Interviewer: What is the target?

Designer: A NIPSNAP domain-containing protein from Thermobacillus, or possibly one domain of it. The binder is a nanobody, and its site spans helices, strands and loops.

Interviewer: Here are the sequences, each numbered sequentially, with no antibody numbering scheme.

Target: MFICFAEYRIAEENRERYLELMARLRPSYPMVYLYEGTDQPGLFVEVWEAGTREEAERLRAMRLAPDSPWNPVNRLASGTVRMWMFHSV

Starting nanobody: EVQLQASGGGLVQAGGSLRLSCAASGSIRYVQSMAWYRQSPGKERELVAKSSFLFTYYADSVKGRFTISNDAAKNTVDLQMNSLKPEDTAVYYCNARVKLRGAPLGQFYEVWGQGTQVTVSS

Predicted complex (target, then binder):
Amino acid sequence: MFICFAEYRIAEENRERYLELMARLRPSYPMVYLYEGTDQPGLFVEVWEAGTREEAERLRAMRLAPDSPWNPVNRLASGTVRMWMFHSV
Amino acid sequence: EVQLQASGGGLVQAGGSLRLSCAASGSIRYVQSMAWYRQSPGKERELVAKSSFLFTYYADSVKGRFTISNDAAKNTVDLQMNSLKPEDTAVYYCNARVKLRGAPLGQFYEVWGQGTQVTVSS
């Protein structure tokens, strides 16, 4: 099994806007699991569940594409949003 | 438990059309992919069309004639079959890979529907 992983900070002033955006996006992306750092408020992690390597590659490419529906998330995040692929061991 | 219900088969003359439908029911968090396979007597089951979130596949023998579509809200997939040929005669099976509610991350369940007969007469 495979996942895609992205980690970024959302400044407190953008928190409400970010959570509203995620509420609009997530129903269309049920493979996404969202977390906030237990000891690091404002640090968010996206975990994208994939059934195959090819699916993980497609999900990562879509998430980072210039025309991604997720680009408003990138604009709220501090720094550049990057995404890595992992597999279970 | 998860079940797939297929419908829409039947007898049609060559050049005709049929629409197959498959609905998934049960404790499903989401459907990762849905597909149609077919099997003619004496032949192996073959993938006809597959729909997943970012990918659609058609076998070469059906490209331009068949269209797969899904409705994620209803967990259904349809196969519109146009310009049918006698060679399309087969039992058609729907297949789904689903994420069950409560399943560990990365764990998917594969389920098969009952076949539905499609017969294309010349």

How do they meet?

Designer: CDR1 lies against the target's Pro30 and Met31, CDR2 reaches its helical Arg58 and Leu59, and CDR3 covers the strand residues Ile3, Tyr33 and Val47, along with Glu49. The structures and all effects on binding come from computational prediction, with nothing measured.

Interviewer: Take L105I. The binder's Leu105, in CDR3, rests on the target's Met1, Ile3, Tyr33, Val47 and Glu49.

Designer: The change is predicted to be tolerated, without gain, so the starting design remains the template. Isoleucine keeps only Tyr33 and Val47, but its similar size and greasiness may suffice.

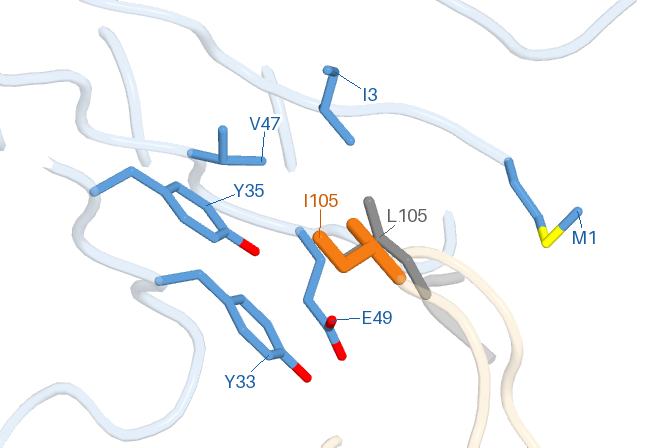
L105I near target Ile3, Tyr33 and Val47, with the old side chain gray, the new one orange and target residues blue. These views use one predicted model apiece and draw its polar contacts as dashes; a bond that most other predictions lack is treated as absent in the text.

Interviewer: What about Y30R? In CDR1, Tyr30 lies against target Pro30 and Met31 and hydrogen-bonds to Glu49.

Designer: That is strongly disfavored by the calculation and is dropped. No reliable bound arrangement emerges. Arginine could in principle pair with glutamate, but it probably cannot replace the ring's packing.

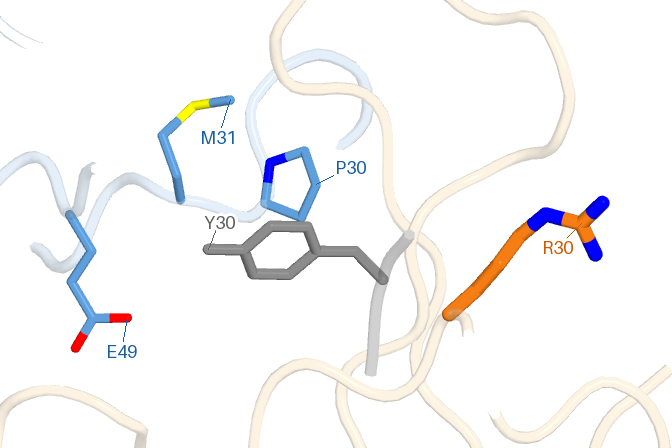
Y30R with target Pro30, Met31 and Glu49.

Interviewer: And Y57D? Tyr57, in CDR2, has no lasting contact with the target.

Designer: It is predicted to strengthen binding, and this mutant becomes the template. Asp57 forms a salt bridge with target Arg58, while the binder's Leu54 leaves target Leu59. Giving an idle position a complementary charge likely explains the gain.

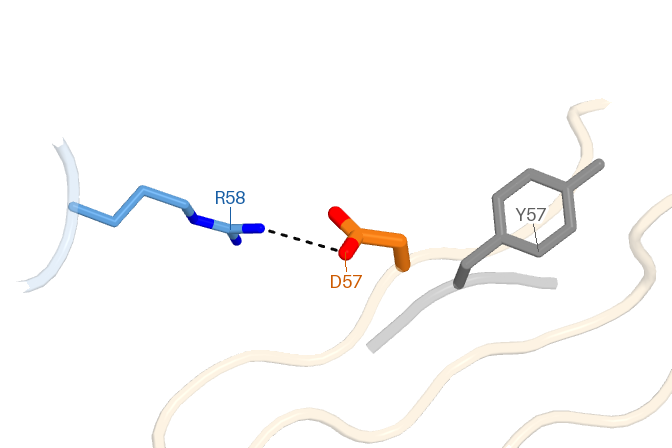
Y57D beside target Arg58.

Interviewer: How does Y30V fare, replacing the ring that touches target Pro30, Met31 and Glu49?

Designer: It is expected to be a much weaker binder, so tyrosine stays. Valine touches only Pro30, and the binder's Arg29 loses its hydrogen bond to that proline's backbone. Valine seems too short for Met31 and cannot hydrogen-bond to Glu49.

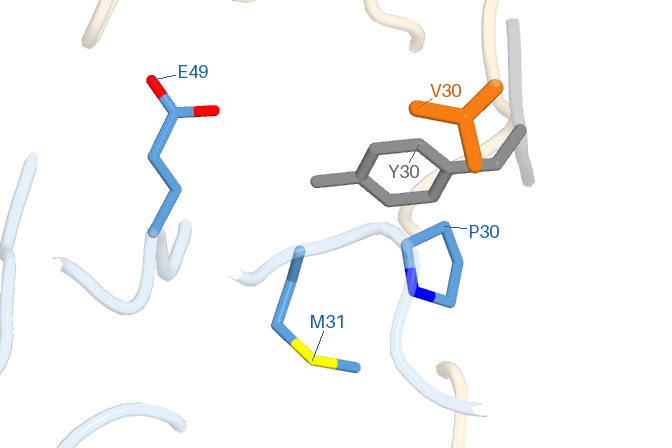
Y30V with target Pro30, Met31 and Glu49.

Interviewer: Consider L105F. In this template, Leu105 contacts target Tyr33, Val47 and Glu49.

Designer: The predicted effect is sharply negative, and leucine is kept. The mutant has no convincing docked position, perhaps because a rigid, bulkier ring does not fit against these strands.

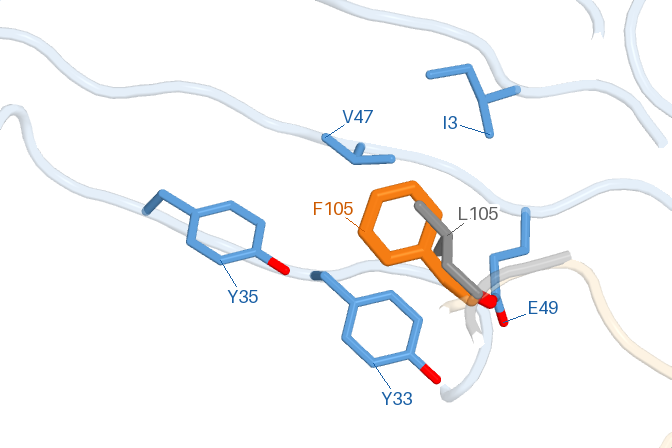
L105F among target Tyr33, Val47 and Glu49.

Interviewer: What of R97E? Arg97, in CDR3, only grazes target Gly51 and Thr52.

Designer: It is predicted to be very damaging and is discarded. Glu97 makes no consistent contact, and the binder's Gln32 stops packing against target Glu55. Such small losses hardly explain the result, though a negative charge near target Glu49 and Glu55 may be repelled.

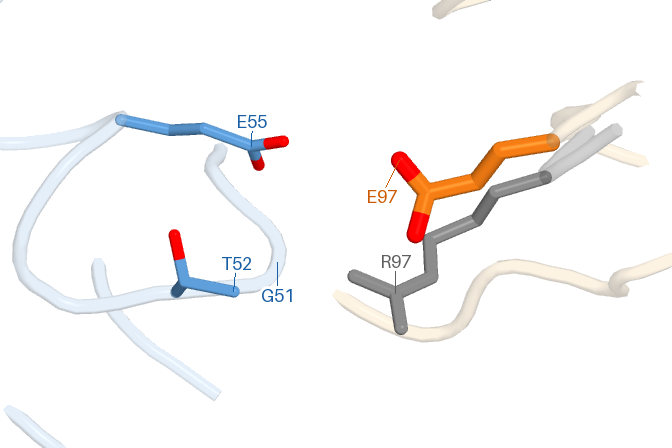
R97E near target Gly51, Thr52 and Glu55.

Interviewer: Then Q32K. Gln32, in CDR1, leans on target Glu55 and hydrogen-bonds to it.

Designer: This is predicted to weaken binding, so the template stands. Lysine does form a salt bridge with Glu55, but the bridge from binder Asp57 to target Arg58 disappears, and binder Arg29 comes close to target Arg26, a like charge. The longer side chain may shift the nanobody at a net cost.

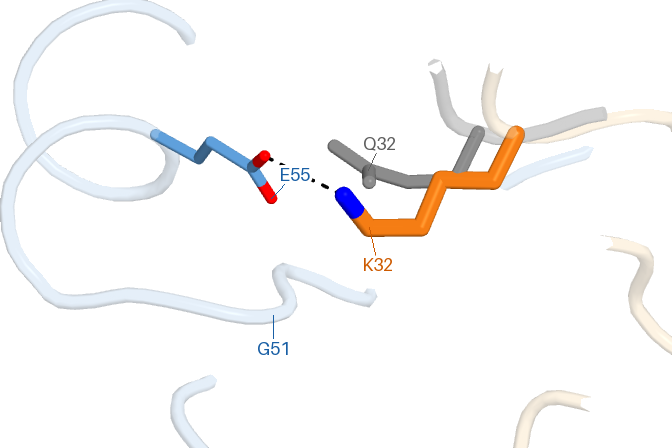
Q32K with target Gly51 and Glu55.

Interviewer: Does Y30H alter things? It puts a different ring where tyrosine meets target Pro30, Met31 and Glu49.

Designer: The calculation heavily disfavors it, and it is set aside. Histidine holds Pro30 but loses Met31 and the hydrogen bond to Glu49. A polar ring apparently is not enough without tyrosine's reach.

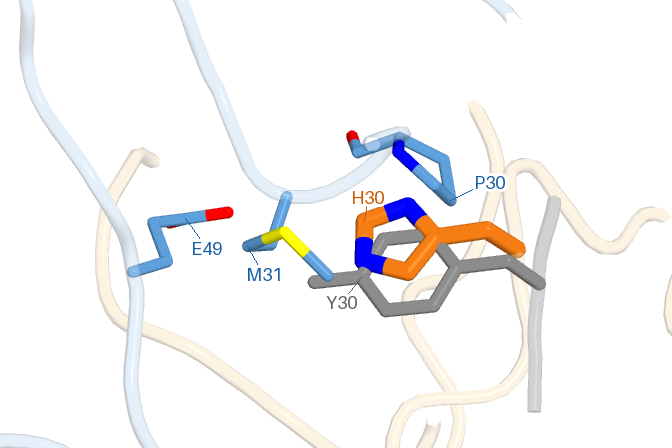
Y30H with target Pro30, Met31 and Glu49.

Interviewer: Turn to F53W. Phe53, in CDR2, currently sits against target Ser28, Tyr29 and Met31.

Designer: Expect a weaker binder, which is not carried forward. Tryptophan hydrogen-bonds to the backbone of Ser28 and touches Tyr29, Met31, Leu59 and Met62. Those richer contacts do not explain the decline, although the extra bulk might be awkward here.

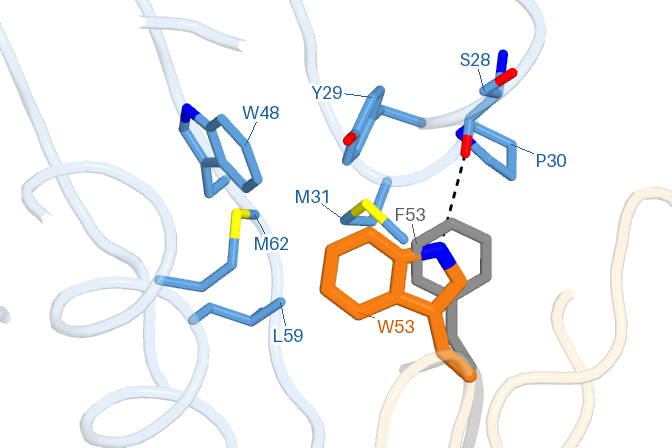
F53W with target Ser28, Tyr29, Met31, Leu59 and Met62.

Interviewer: And F53I, for that same phenylalanine on target Ser28, Tyr29 and Met31?

Designer: That is predicted to be advantageous, and it joins Y57D in the template. Isoleucine settles against target Pro30 and Met31, while the binder's Leu54 takes over the contact with Tyr29. A compact hydrophobic side chain may let the two neighbors share this surface more comfortably.

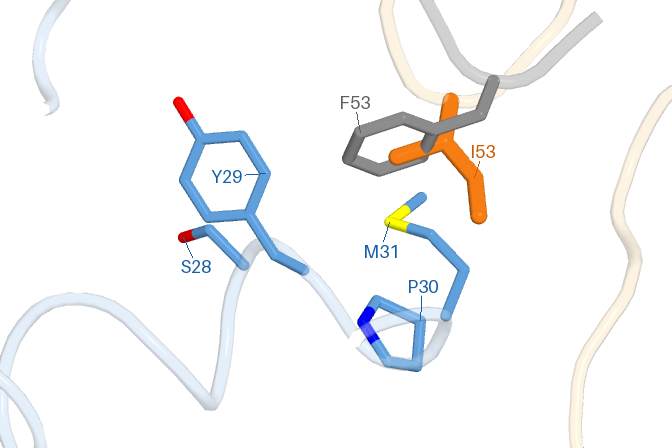
F53I with target Ser28, Tyr29, Pro30 and Met31.

Interviewer: What happens with Q32N, shortening the glutamine that touches and hydrogen-bonds to target Glu55?

Designer: The predicted effect is positive, so the template now carries Q32N too. Asparagine preserves the hydrogen bond, and the binder's Phe55 gains contact with target Leu59. Taken with the lysine result, this suggests that a short polar side chain lets the surrounding residues seat better.

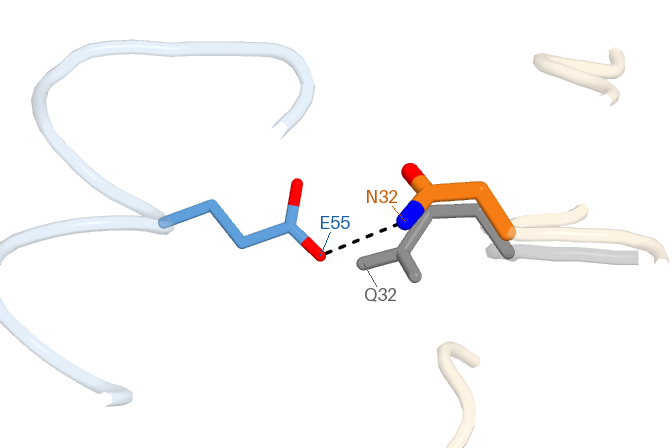
Q32N beside target Glu55.

Interviewer: How does L105I behave in this template, where Leu105 covers target Ile3, Tyr33, Val47 and Glu49?

Designer: Predicted binding is again essentially unchanged, and leucine stays. Isoleucine touches only Tyr33, so the individual contacts seem a poor guide to what this position contributes.

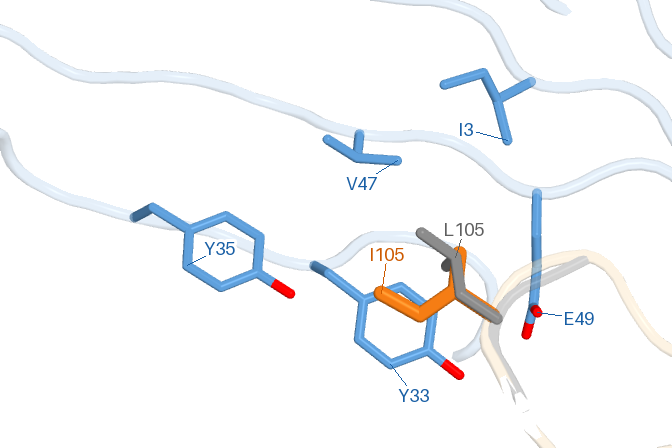
L105I in the updated template, with target Ile3, Tyr33, Val47 and Glu49.

Interviewer: Take F55D. The binder's Phe55, in CDR2, lies along target Arg58 and Leu59.

Designer: It is predicted to weaken binding greatly and is rejected. Asp55 forms a salt bridge with Arg58, but the binder's Asp57 loses its own, and the contact with Leu59 goes. The mutant seems merely to move an existing charge pair while giving up hydrophobic packing.

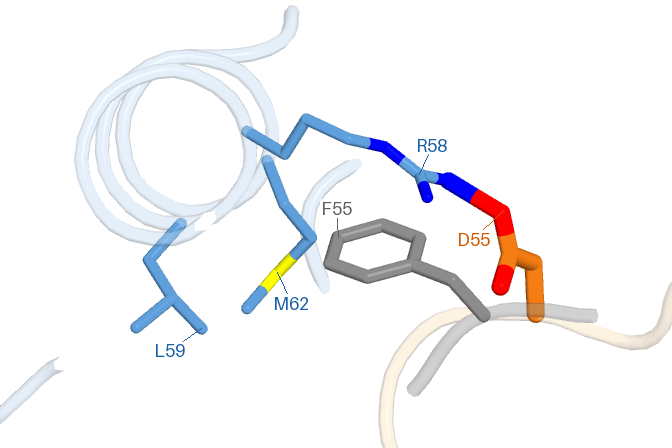
F55D with target Arg58, Leu59 and Met62.

Interviewer: And F55Y, adding a hydroxyl to the ring on target Arg58 and Leu59?

Designer: This mutant is disfavored by the calculation, though less severely than aspartate, and phenylalanine remains. Tyrosine keeps Arg58 but loses Leu59. Both replacements suggest that polar groups suit this spot poorly.

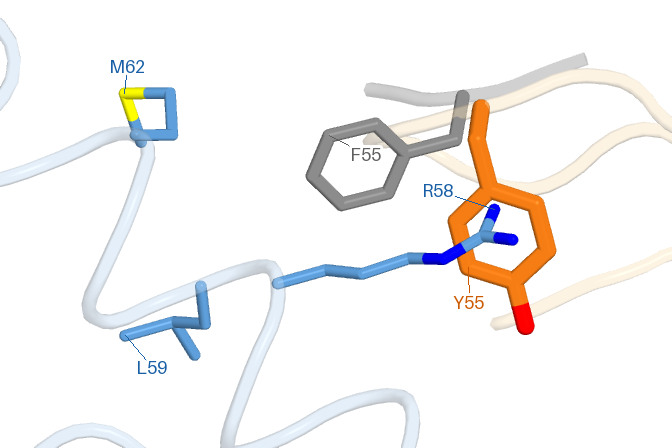
F55Y with target Arg58, Leu59 and Met62.

Interviewer: What about Q107K? Gln107, in CDR3, just brushes target Met1 and Glu49.

Designer: The predicted effect is about neutral, so the template is unchanged. Lysine's contacts are equally faint, and a salt bridge that binder Arg29 makes with Glu49 in the template is lost. Position 107 is probably too peripheral to gain from the charge.

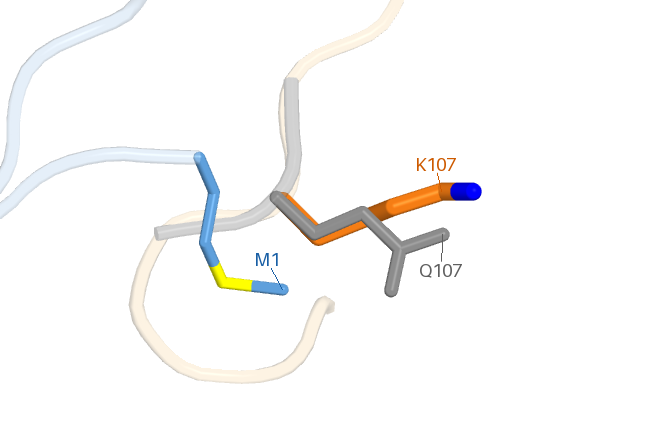
Q107K near target Met1.

Interviewer: Consider Y30L, with leucine replacing the tyrosine that packs against target Pro30 and Met31 and bonds to Glu49.

Designer: It is predicted to be highly damaging, and tyrosine is retained. Leucine reaches only Pro30, and binder Arg29 loses its links to both the Pro30 backbone and Glu49. Like the other replacements, it appears unable to supply ring packing and a hydrogen bond together.

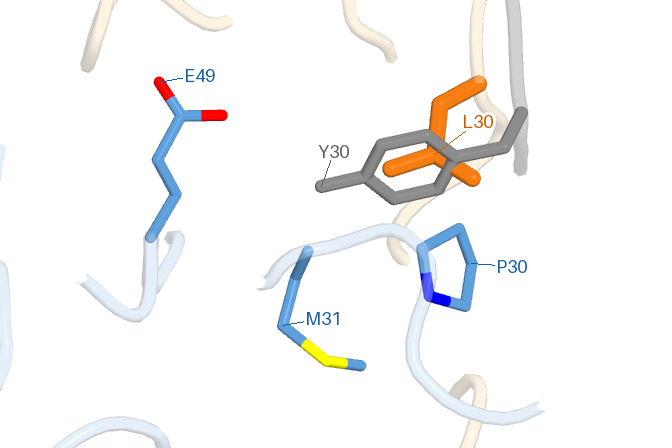
Y30L with target Pro30, Met31 and Glu49.

Interviewer: How about L54I? Leu54, in CDR2, now rests on target Tyr29.

Designer: The calculation finds it tolerated but no better, so it is not adopted. Isoleucine keeps Tyr29 and adds target Met62. Either branched hydrophobic side chain seems adequate.

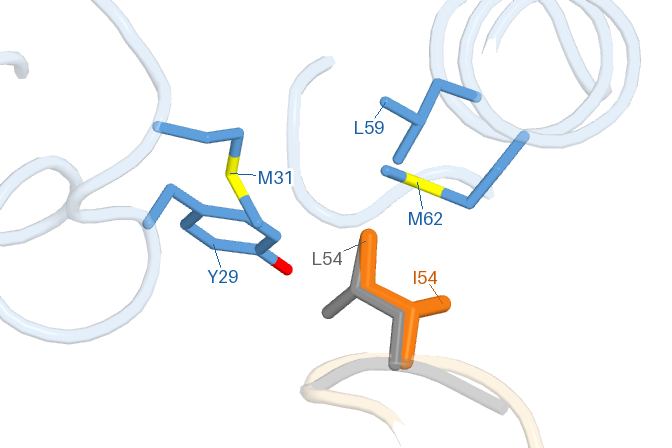
L54I with target Tyr29 and Met62.

Interviewer: And L105A, trimming the leucine on target Ile3, Tyr33, Val47 and Glu49?

Designer: That is expected to be a weaker binder, and leucine stays. Alanine touches only Tyr33. Isoleucine did the same without penalty, so contacts alone do not separate them. Alanine presumably buries too little hydrophobic surface.

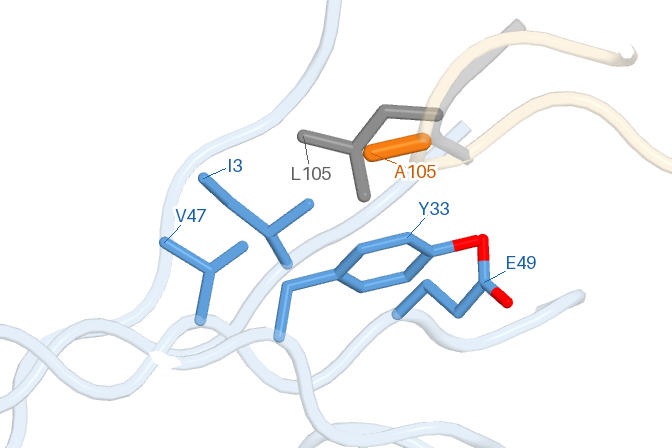
L105A with target Ile3, Tyr33, Val47 and Glu49.

Interviewer: Which design comes out best overall?

Designer: The Q32N/F53I/Y57D mutant. It is expected to be a much stronger binder than the starting nanobody, and its interface is confidently predicted.

Final sequence: EVQLQASGGGLVQAGGSLRLSCAASGSIRYVNSMAWYRQSPGKERELVAKSSILFTDYADSVKGRFTISNDAAKNTVDLQMNSLKPEDTAVYYCNARVKLRGAPLGQFYEVWGQGTQVTVSS

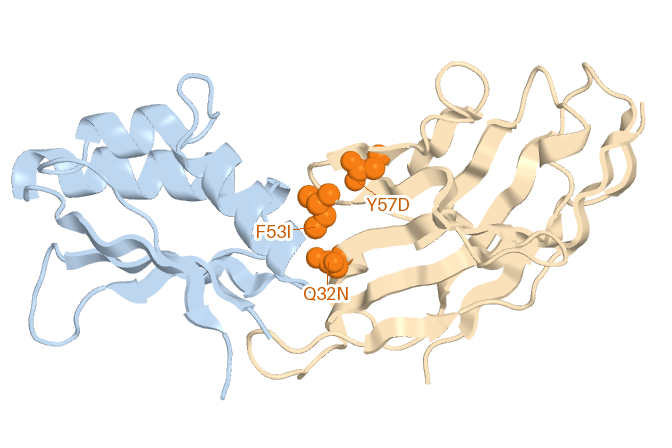
The final complex, with the target pale blue, the binder pale orange and the changed side chains as orange spheres.

Interviewer: So what does this target want from a binder?

Designer: The predictions favor tyrosine at binder position 30, covering target Pro30 and Met31 while hydrogen-bonding to Glu49. In the model, that glutamate also engages the binder's Arg29, Lys99 and Gly106 backbone. Short polar partners are favored too: asparagine at 32 for target Glu55, and aspartate at 57 for target Arg58.

The hydrophobic positions need the appropriate size: isoleucine at 53, leucine or isoleucine at 54 and 105, and phenylalanine at 55 against target Arg58 and Leu59.

The predictions argue against replacing Tyr30, enlarging 53, placing a ring or alanine at 105, adding polarity at 55, or putting an acid at 97. They favor a new salt bridge where it fills an idle position, but not where it displaces an existing one.